# Minibinder design against a Micrococcaceae endonuclease domain-containing protein

A histidine is the most distinctive residue of this site: an aromatic ring that can also hydrogen bond, set beside a methionine, a leucine and an alanine. A binder here has to satisfy a polar group at the edge of a greasy surface. The target is an endonuclease domain-containing protein from Micrococcaceae, possibly one domain of a longer chain, and the binder is a 72-residue minibinder. Structures and outcomes alike were computed, not measured: each candidate was judged on a predicted model of the complex and on how its interface scored.

Target sequence: MSIEELTVVADHLLRIPRPDFEGRSEPHATREDLEEMLDRHKGTPGIRKARVAVDRSRVGADSAQETRLRLALEDAALPEPLLNTVRELGSGVVRQPDLSYPEQKVAVEYDGEGHSEAAQIVRDIAREEDFARAGWLLVRISKRHMENEARPAVAKVRSALRNRGWSPN

Starting design: SKYEILKILSVIFSGGGGASESTKKFAKRFSSEDKEDKKFKEVFDIFKNKDIDNWTKKDTFKVMDVIFELAD

Predicted complex (target, then binder):
């Protein structure tokens, strides 16, 4: 398995389930559990890859594509985002973007398949308007942007961050 | 075989957490003929019989044990 695939697994095991949509209330594993399993496998051929994957893993991703997006941003030396963190946008509006950069007011969302419904399109427009009214840029990442090692997705996020005053060191 | 387990893991985790029913159907297409490795057989049975959302902590550790063994 690749480091990316192992990190997707680790992120899923660490994920805190959403109470309104899921039958379980606890993550499958804590970081302590992952560290214990690494200890049990010292000296196995794959332990180096597993260590890297666990070290790159985070609590908060809700899908494999969110993990892949985060890893691509990290590989491109972009700042570490907050994951699925609640944002109060003012006037009682509350949103939870997949990734966020509060210093630059950039939100990033992976826009998966399923946008053929008129009701979903209306909700997506309202969501985008809510972010804009609060002075946030909302960057939408489609499946197409994840092609070519997510280079198009990285370029979109980098452009938004630079527009908001971020610069590399 | 190890290839069957790796293929199933790729489907489970590449498709995201909501793919549990598809994962069960996918796992049913594969048979484990590795009678010499009880650990892989136990994990294969978890894949065939349970959605990931229903894994106990014990199930999760059995799967992690195999994942780390196959990480190479």
């Amino acid at each position: 398995m690749s480091i990316e695939e192992l990190t997707v697994v680790a992120d899923h095991l660490l994920r805190i389930p959403r109470p309104d949509f899921e039958g379980r209330s606890e993550p499958h594993a804590t970081r302590e559990d992952l560290e214990e399993m690494l200890d049990r496998h010292k000296g196995t051929p794959g332990i180096r890859k597993a260590r890297v994957a666990v070290d790159r893993s985070r609590v908060g991703a809700d899908s494999a594509q969110e993990t892949r997006l985060r890893l691509a941003l990290e590989d491109a030396a972009l700042p570490e985002p907050l994951l699925n963190t609640v944002r109060e946008l003012g006037s009682g509006v509350v949103r939870q973007p997949d990734l966020s950069y509060p210093e630059q007011k950039v939100a990033v969302e992976y826009d998966g398949e399923g946008h053929s419904e008129a009701a979903q399109i209306v909700r997506d427009i309202a969501r985008e308007e809510d972010f804009a009214r609060a002075g946030w840029l909302l960057v939408r990442i489609s499946k197409r942007h994840m092609e070519n090692e997510a280079r198009p997705a990285v370029a979109k996020v980098r452009s938004a961050l630079r527009n908001r005053g971020w610069s590399p060191n | 075989s190890k290839y069957e387990i790796l293929k199933i893991l790729s489907v489970i985790f590449s498709g995201g957490g909501g793919a549990s029913e598809s994962t069960k159907k996918f796992a049913k297409r594969f048979s484990s003929e590795d009678k010499e490795d009880k650990k892989f057989k136990e994990v294969f049975d978890i894949f065939k019989n349970k959605d990931i959302d229903n894994w106990t902590k014990k199930d999760t550790f059995k799967v992690m044990d195999v994942i780390f063994e196959l990480a190479d």

The histidine is the target's His41. In the starting model, the binder's helix 4 lay along it: Phe68 packed on the target's Met37, Leu38, His41 and Ala50, Asp65 packed on Met37 and hydrogen bonded to His41, and Met64 covered Leu13, Leu34 and Met37. Nearby, binder Lys57 formed a salt bridge with target Asp33. Helix 1 of the binder placed Leu6 on target Met1 and Phe13 on target Val9 and His12. At the binder's C-terminus, Ala71 touched target Leu6 and Gly46, and Asp72 touched target Pro45.

## D65S

The first candidate changed binder Asp65, the helix 4 residue that packed on target Met37 and hydrogen bonded to His41, to serine. It ranked worse, so the starting design stayed the best design so far. The model gave no reliable placement for Ser65. Serine is shorter and uncharged, so it probably replaced the aspartate's interaction with His41 poorly.

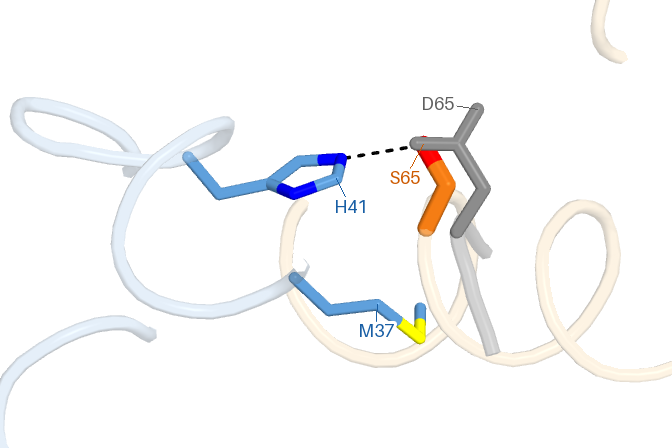
D65S, with target residues Met37 and His41. Dashes in these pictures mark polar contacts in a single prediction; the discussion ignores those that don't recur across predictions.

## T60V/D65Y

This candidate paired two helix 4 substitutions. Binder Thr60 packed on target His28 and became valine; Asp65, the partner of target Met37 and His41, became tyrosine. The pair was strongly disfavored by the calculation and was dropped. Neither new side chain could be placed with confidence. Tyrosine is much bulkier than aspartate and has no charge, which may have hurt, but the two effects cannot be separated.

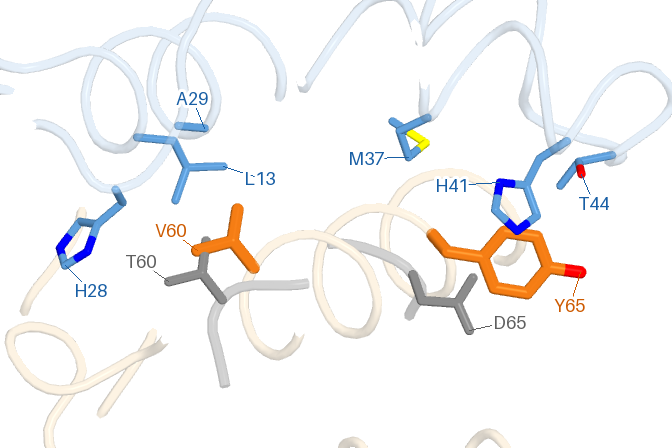
T60V/D65Y, with target residues Leu13, His28, Ala29, Met37, His41 and Thr44.

## M64E

Binder Met64 sat in the middle of helix 4, against the target's Leu13, Leu34 and Met37. Here it became glutamate. The modelled interface deteriorated badly, and the best design so far was unchanged. No trustworthy contacts could be read for Glu64. The likely reason is simple: a charged side chain gains little from three hydrophobic neighbors.

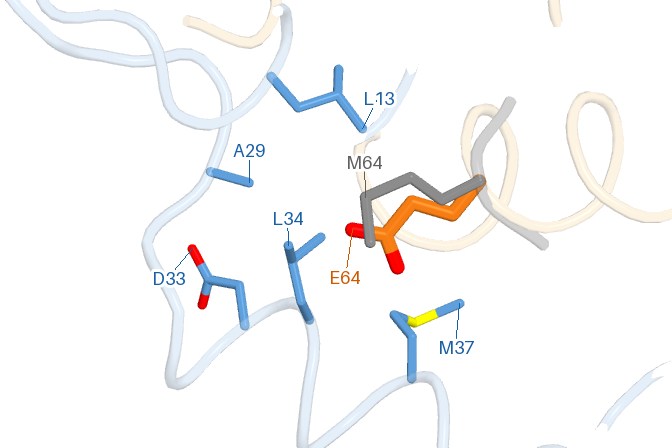
M64E laid onto the earlier design's pose, with target residues Leu13, Ala29, Asp33, Leu34 and Met37.

## L6M

Binder Leu6, on helix 1, packed on target Met1. The substitution to methionine kept the position hydrophobic but swapped a branched side chain for a longer, more flexible one. It was predicted to bind worse and was not kept. The new residue's pose was too uncertain to interpret; perhaps leucine's compact shape simply suited Met1 better.

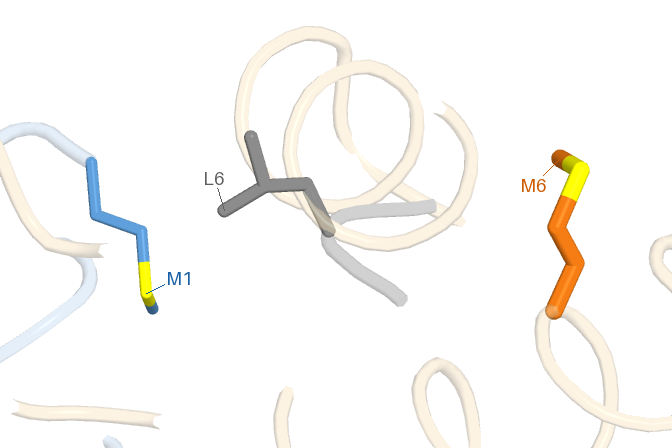
L6M laid onto the earlier design's pose, with target residue Met1.

## L9E/D65A

Two helices changed at once. Binder Leu9, on helix 1, had no steady contact with the target and became glutamate. Asp65, on helix 4, became alanine, which can neither carry charge nor hydrogen bond through its side chain to target His41. The candidate ranked far worse and was set aside. Neither position was modelled confidently. Losing the polar group opposite His41 is a plausible cause, but the added charge at position 9 could be another.

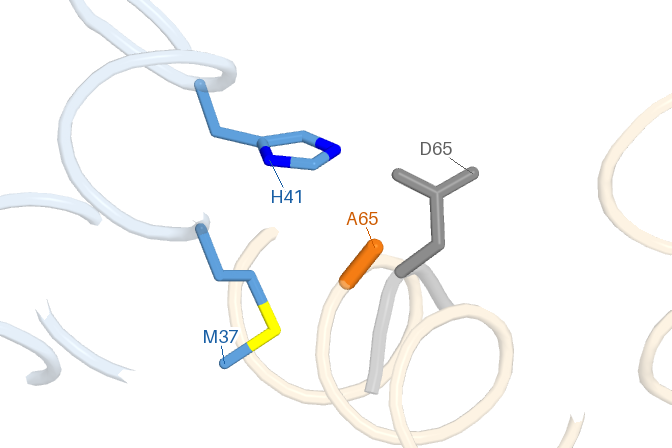
D65A from this candidate, with target residues Met37 and His41.

## L70R

Binder Leu70, near the end of helix 4, made only marginal contact with target Met1. It was replaced by arginine, which is longer and positively charged. The calculation predicted this to be harmful, and the starting design still led. With so little contact before and no dependable pose after, the interface does not explain the result.

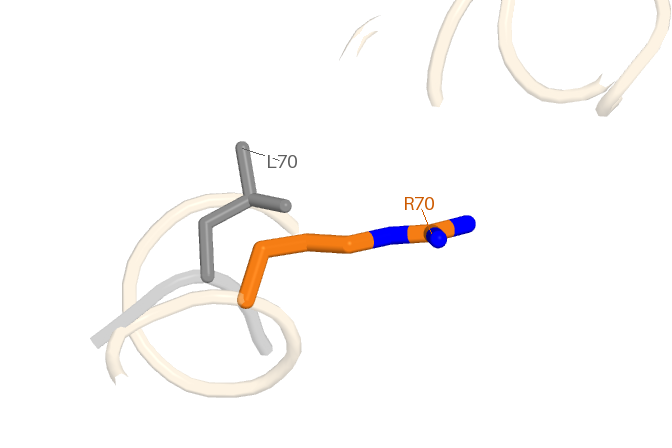
L70R, with no target residue close enough to be drawn.

## D65E/F68Y

Both substitutions were conservative on paper. Binder Asp65 kept its charge but gained length as glutamate, facing target Met37 and His41. Binder Phe68, packed on target Met37, Leu38, His41 and Ala50, gained a hydroxyl as tyrosine. The pair was predicted to bind far worse and was not carried forward. The model could not settle either side chain. A polar hydroxyl in a mostly hydrophobic setting, or a longer acid beside His41, might be to blame; this candidate cannot say which.

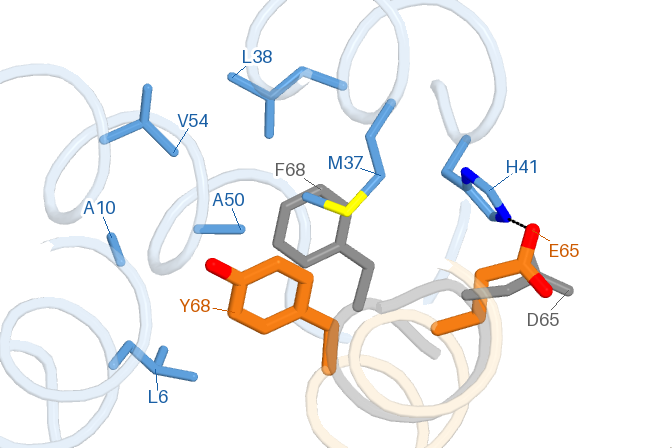
D65E/F68Y, with target residues Leu6, Ala10, Met37, Leu38, His41, Ala50 and Val54.

## F68K

Phe68 was changed again, this time alone and to lysine. The old ring covered target Met37, Leu38, His41 and Ala50. The outcome was a large drop in rank, leaving the best design so far in place. Lys68 had no confident position. Lysine offers no aromatic ring and brings a positive charge to a largely hydrophobic surface, which probably explains the loss.

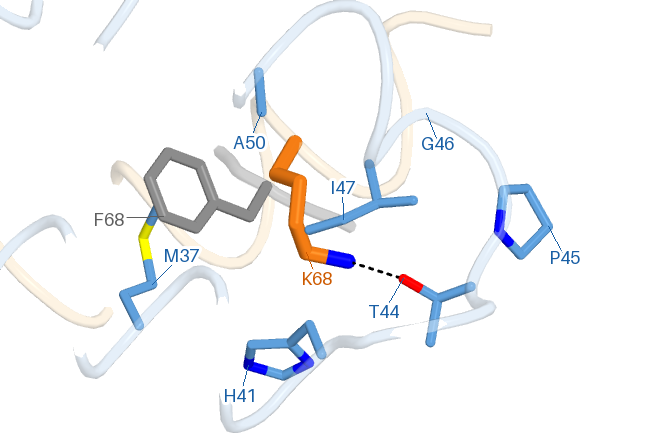
F68K, with target residues Met37, His41, Thr44, Pro45, Gly46, Ile47 and Ala50.

## A71V

Binder Ala71 lies in the C-terminal loop, where it packed on target Leu6 and Gly46. Valine adds a little hydrophobic bulk. This substitution was favored by the calculation and became the best design so far. Val71 kept both contacts, added packing on target Lys49, and formed a backbone-to-backbone hydrogen bond with Gly46. The neighboring Asp72 gained a backbone hydrogen bond to Lys49 but lost its packing on Pro45, and Phe61 lost its contact with Asp33. The larger side chain probably filled space that alanine had left open.

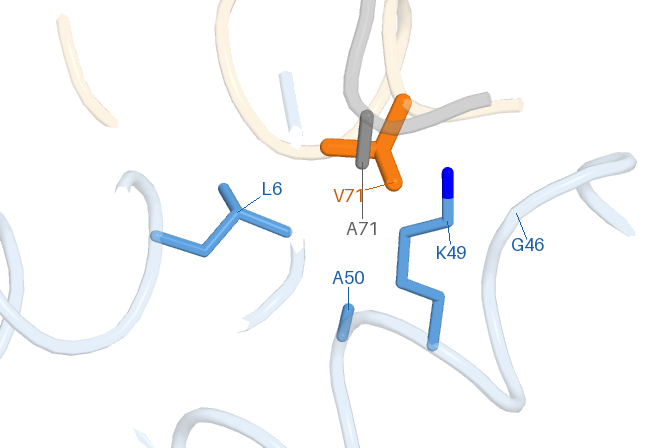
A71V, with target residues Leu6, Gly46, Lys49 and Ala50.

## S10R/M64L

On the A71V background, binder Ser10 of helix 1 hydrogen bonded to target Glu5, and Met64 of helix 4 packed on target Leu13, Ala29 and Met37. They became arginine and leucine. The modelled interface improved greatly, and the pair was carried forward. Arg10 packed on Glu5 and formed a salt bridge with it, while Leu64 rested on target Leu34 and Met37. Elsewhere, binder Ser14 gained a backbone hydrogen bond to target Arg68, Thr60 packed on Leu13, and Phe61 returned to Asp33 while leaving Arg40. Opposite charges at Arg10 and Glu5 offer a natural explanation, but the share owed to each substitution is unknown.

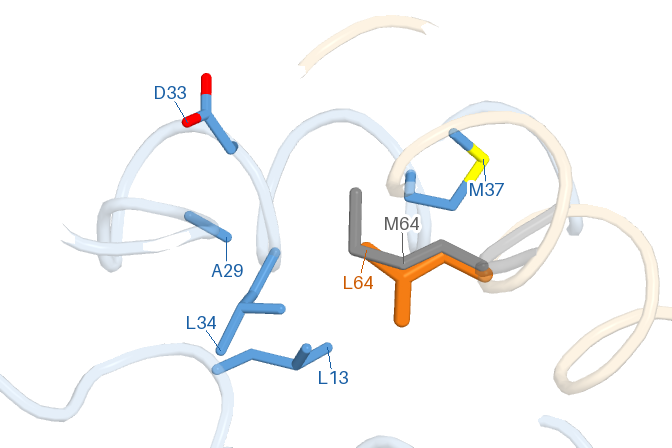
M64L from this candidate, with target residues Leu13, Ala29, Asp33, Leu34 and Met37.

## I67M

Binder Ile67, on helix 4, only grazed target Met1, Leu6 and Val9. Methionine is also hydrophobic, but longer and more flexible. The candidate ranked better and became the best design so far. Met67 now packed on target Leu6 and Val9, probably because of its extra reach. On helix 1, binder Leu9 and Arg10 both gained packing on target Met1, and Asp65 gained packing on His41.

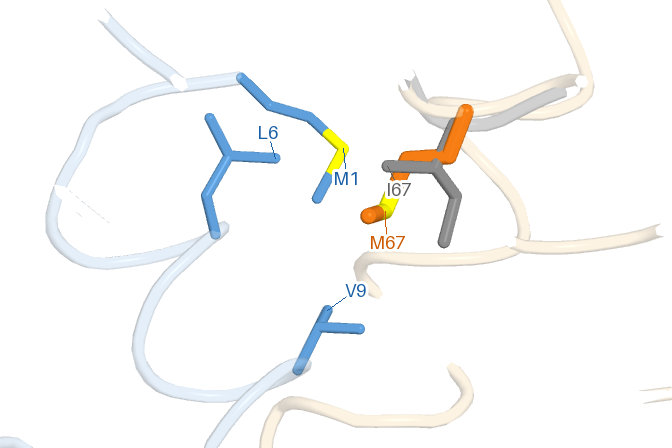
I67M, with target residues Met1, Leu6 and Val9.

## L9V

Binder Leu9 now packed on target Met1, and this candidate shortened it to valine. It was predicted to bind far worse and was rejected. Val9 only skimmed target Met1 and Val9. Arg10 lost its packing on Met1 and Glu5, and Asp65 its packing on His41, although Met67 gained Met1, Phe68 gained Leu6 and Phe61 gained Arg40. The smaller side chain likely could not cover Met1 as leucine had.

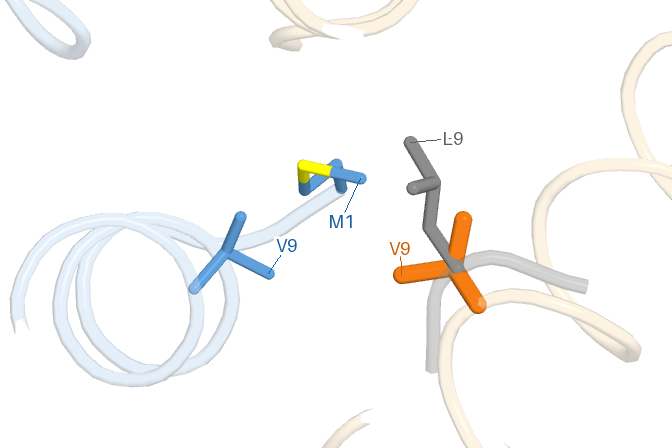
L9V, with target residues Met1 and Val9.

## L6F

Binder Leu6, still packed on target Met1, was changed to phenylalanine, a larger and aromatic residue. The candidate ranked worse, and the I67M design remained the best design so far. Phe6 kept the contact with Met1, but Arg10 lost its own packing there. The bulkier ring may have crowded the space around Met1.

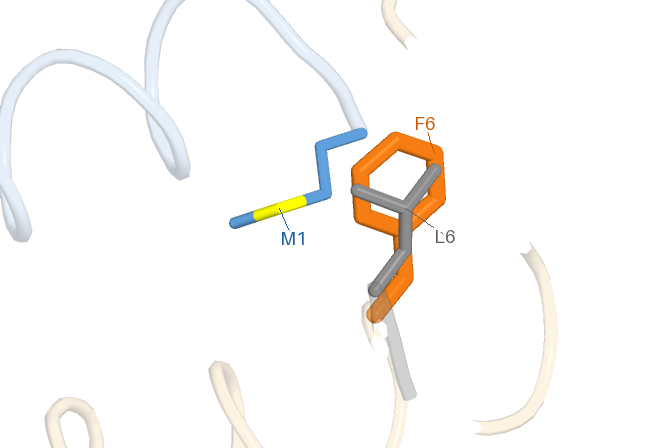
L6F, with target residue Met1.

## D53N/D72N

Two loop aspartates became asparagines, each losing its negative charge. Binder Asp53 sat uncomfortably near target Glu22, a like charge, while Asp72 made a backbone hydrogen bond to target Lys49. The pair was strongly disfavored and was not kept. Asn53 barely met target Glu22 and Arg24, and Asn72 retained its backbone bond. Val71 gained packing on Lys49, but Asp65 lost its packing on His41. Losing negative charge near Lys49 is one possible cause, though this pair alone does not isolate it.

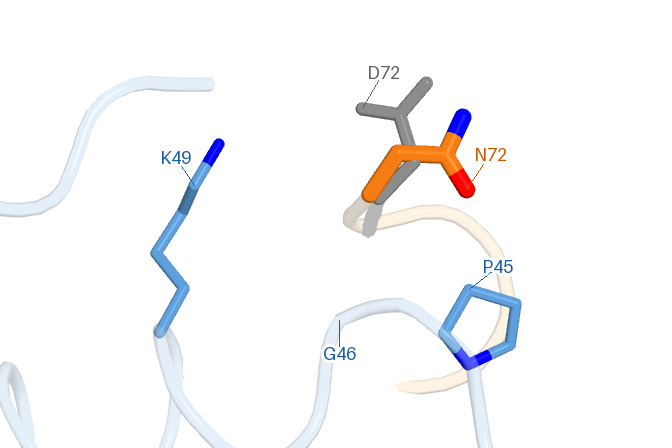
D72N from this candidate, with target residues Pro45, Gly46 and Lys49.

## D72N

Here the C-terminal change was made alone, removing the charge of binder Asp72 beside target Lys49. The predicted loss was again large, so the best design so far stood. Asn72 kept the backbone hydrogen bond to Lys49 and even packed on Pro45, while Asp65 again lost its packing on His41. D72N was therefore enough to cause a large drop by itself. The visible contacts explain it only partly; the missing attraction to Lys49's positive charge is a reasonable guess.

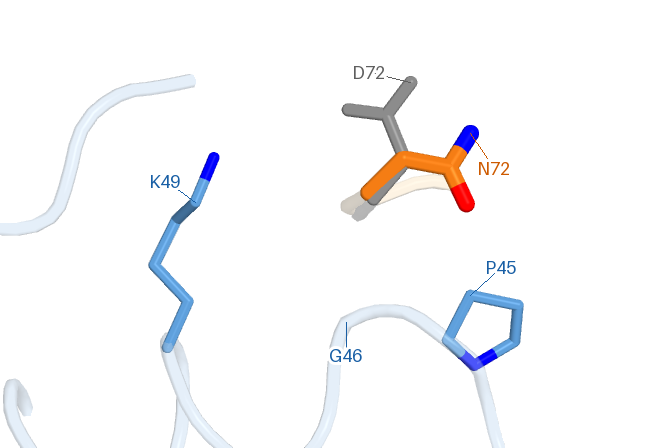
D72N alone, with target residues Pro45, Gly46 and Lys49.

## E69D

Binder Glu69, on helix 4, made only slight contact with target His41. Aspartate keeps the charge on a shorter side chain. The calculation found it harmless, ranking it about level, and the best design so far was retained. Asp69 lightly touched His41 and Thr44. Keeping the negative charge may be why so little changed.

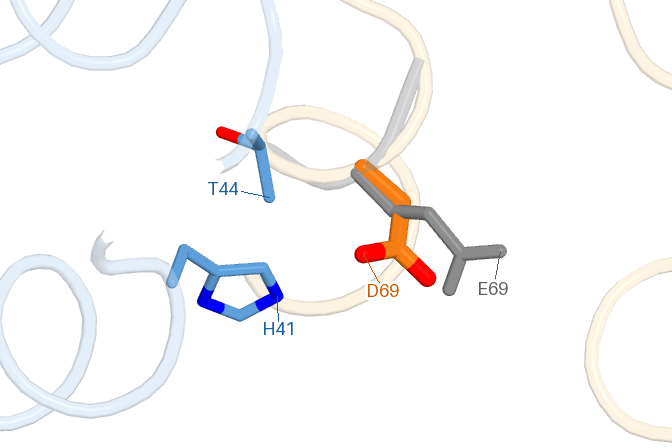
E69D, with target residues His41 and Thr44.

## E69H

The same glutamate, still grazing target His41, was next replaced by histidine, giving up the negative charge for an aromatic ring. This was predicted to be very harmful and went no further. His69 still only brushed His41; Val71 gained packing on Lys49, and Arg10 lost its packing on Met1. Since aspartate was tolerated here, the lost negative charge is a likelier culprit than a change in size alone.

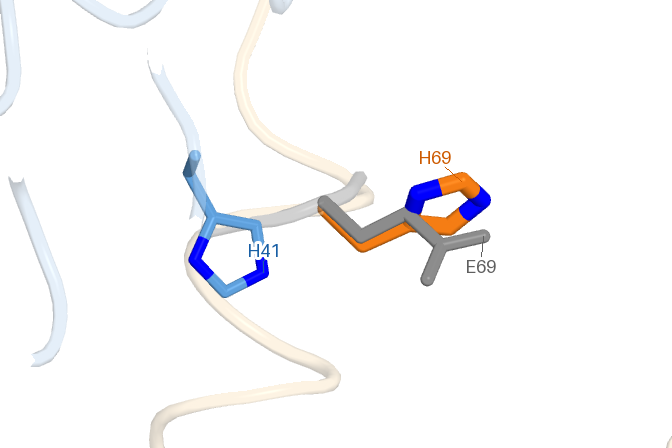
E69H, with target residue His41.

## D65S, on the I67M background

Serine was tried again at binder position 65, now in the I67M design. There Asp65 packed on target Met37 and His41 and hydrogen bonded to His41 through both its backbone and its side chain. The modelled interface deteriorated sharply, and the substitution was discarded. Ser65 had no dependable pose. As before, a short, uncharged side chain was probably a poor stand-in for aspartate beside His41.

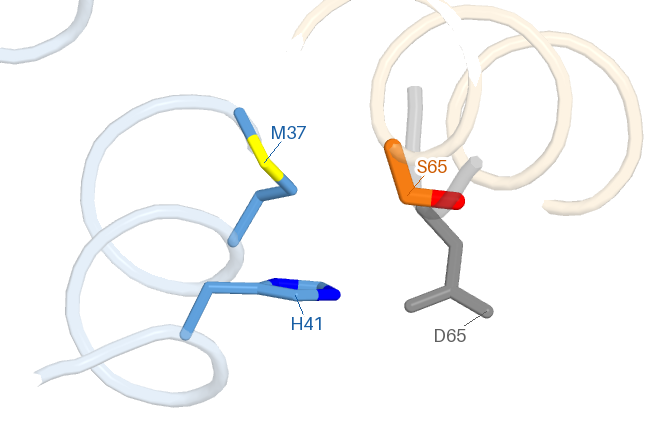
D65S on the I67M background, with target residues Met37 and His41.

The overall best was the I67M design, which carries S10R, M64L, I67M and A71V. It ranked far better than the starting design, with a confidently predicted interface. Whether it binds in reality is unknown.

Final design: SKYEILKILRVIFSGGGGASESTKKFAKRFSSEDKEDKKFKEVFDIFKNKDIDNWTKKDTFKVLDVMFELVD

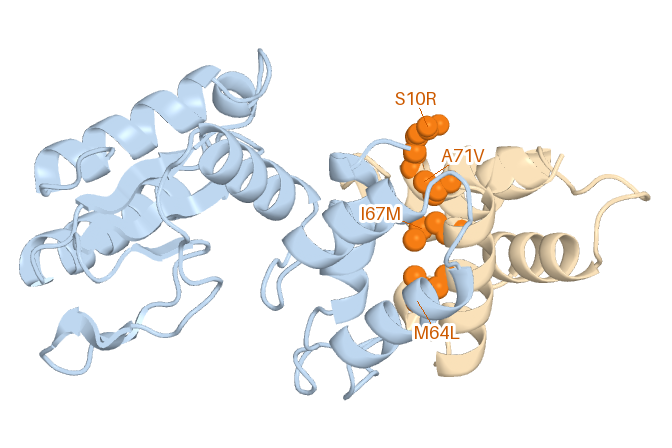
The whole final complex, with the target in pale blue, the binder in pale orange, and the side chains that differ from the start as orange spheres.

## What this target wants from a binder

The predictions favor a helix 4 with a hydrophobic face and a carefully placed acid. Position 68 wants phenylalanine against target Met37, Leu38, His41 and Ala50: lysine was strongly disfavored, and tyrosine failed only in a pair, so its own effect is open. Position 64 wants a hydrophobic residue over Leu13, Leu34 and Met37. Glutamate did badly there; leucine was part of a large gain, shared with S10R. Methionine at position 67 is favored for its reach to target Leu6 and Val9.

Aspartate at position 65 is the preferred partner for His41. Serine lost out on two backgrounds, while alanine, tyrosine and glutamate appeared only in losing pairs. At position 69, a negative charge seems to matter more than exact length.

Around target Met1, helix 1 favors leucine at positions 6 and 9. Methionine and phenylalanine ranked worse at 6, and valine far worse at 9. Arginine at position 10 pairs sensibly with target Glu5, though its separate benefit was not tested.

At the C-terminus, the predictions favor valine at 71 and an aspartate at 72, near Lys49. The like charges of binder Asp53 and target Glu22 look like a weakness, but D53N was tried only alongside the harmful D72N, so that question remains open. Phe13, Ile52, Lys57 and Phe61 also make contacts in the final model, but none was varied, so their importance is inferred from the modelled contacts alone.

The main things to avoid are charge on the hydrophobic face, loss of the acids near His41 and Lys49, and trimming or reshaping the leucines that cover Met1.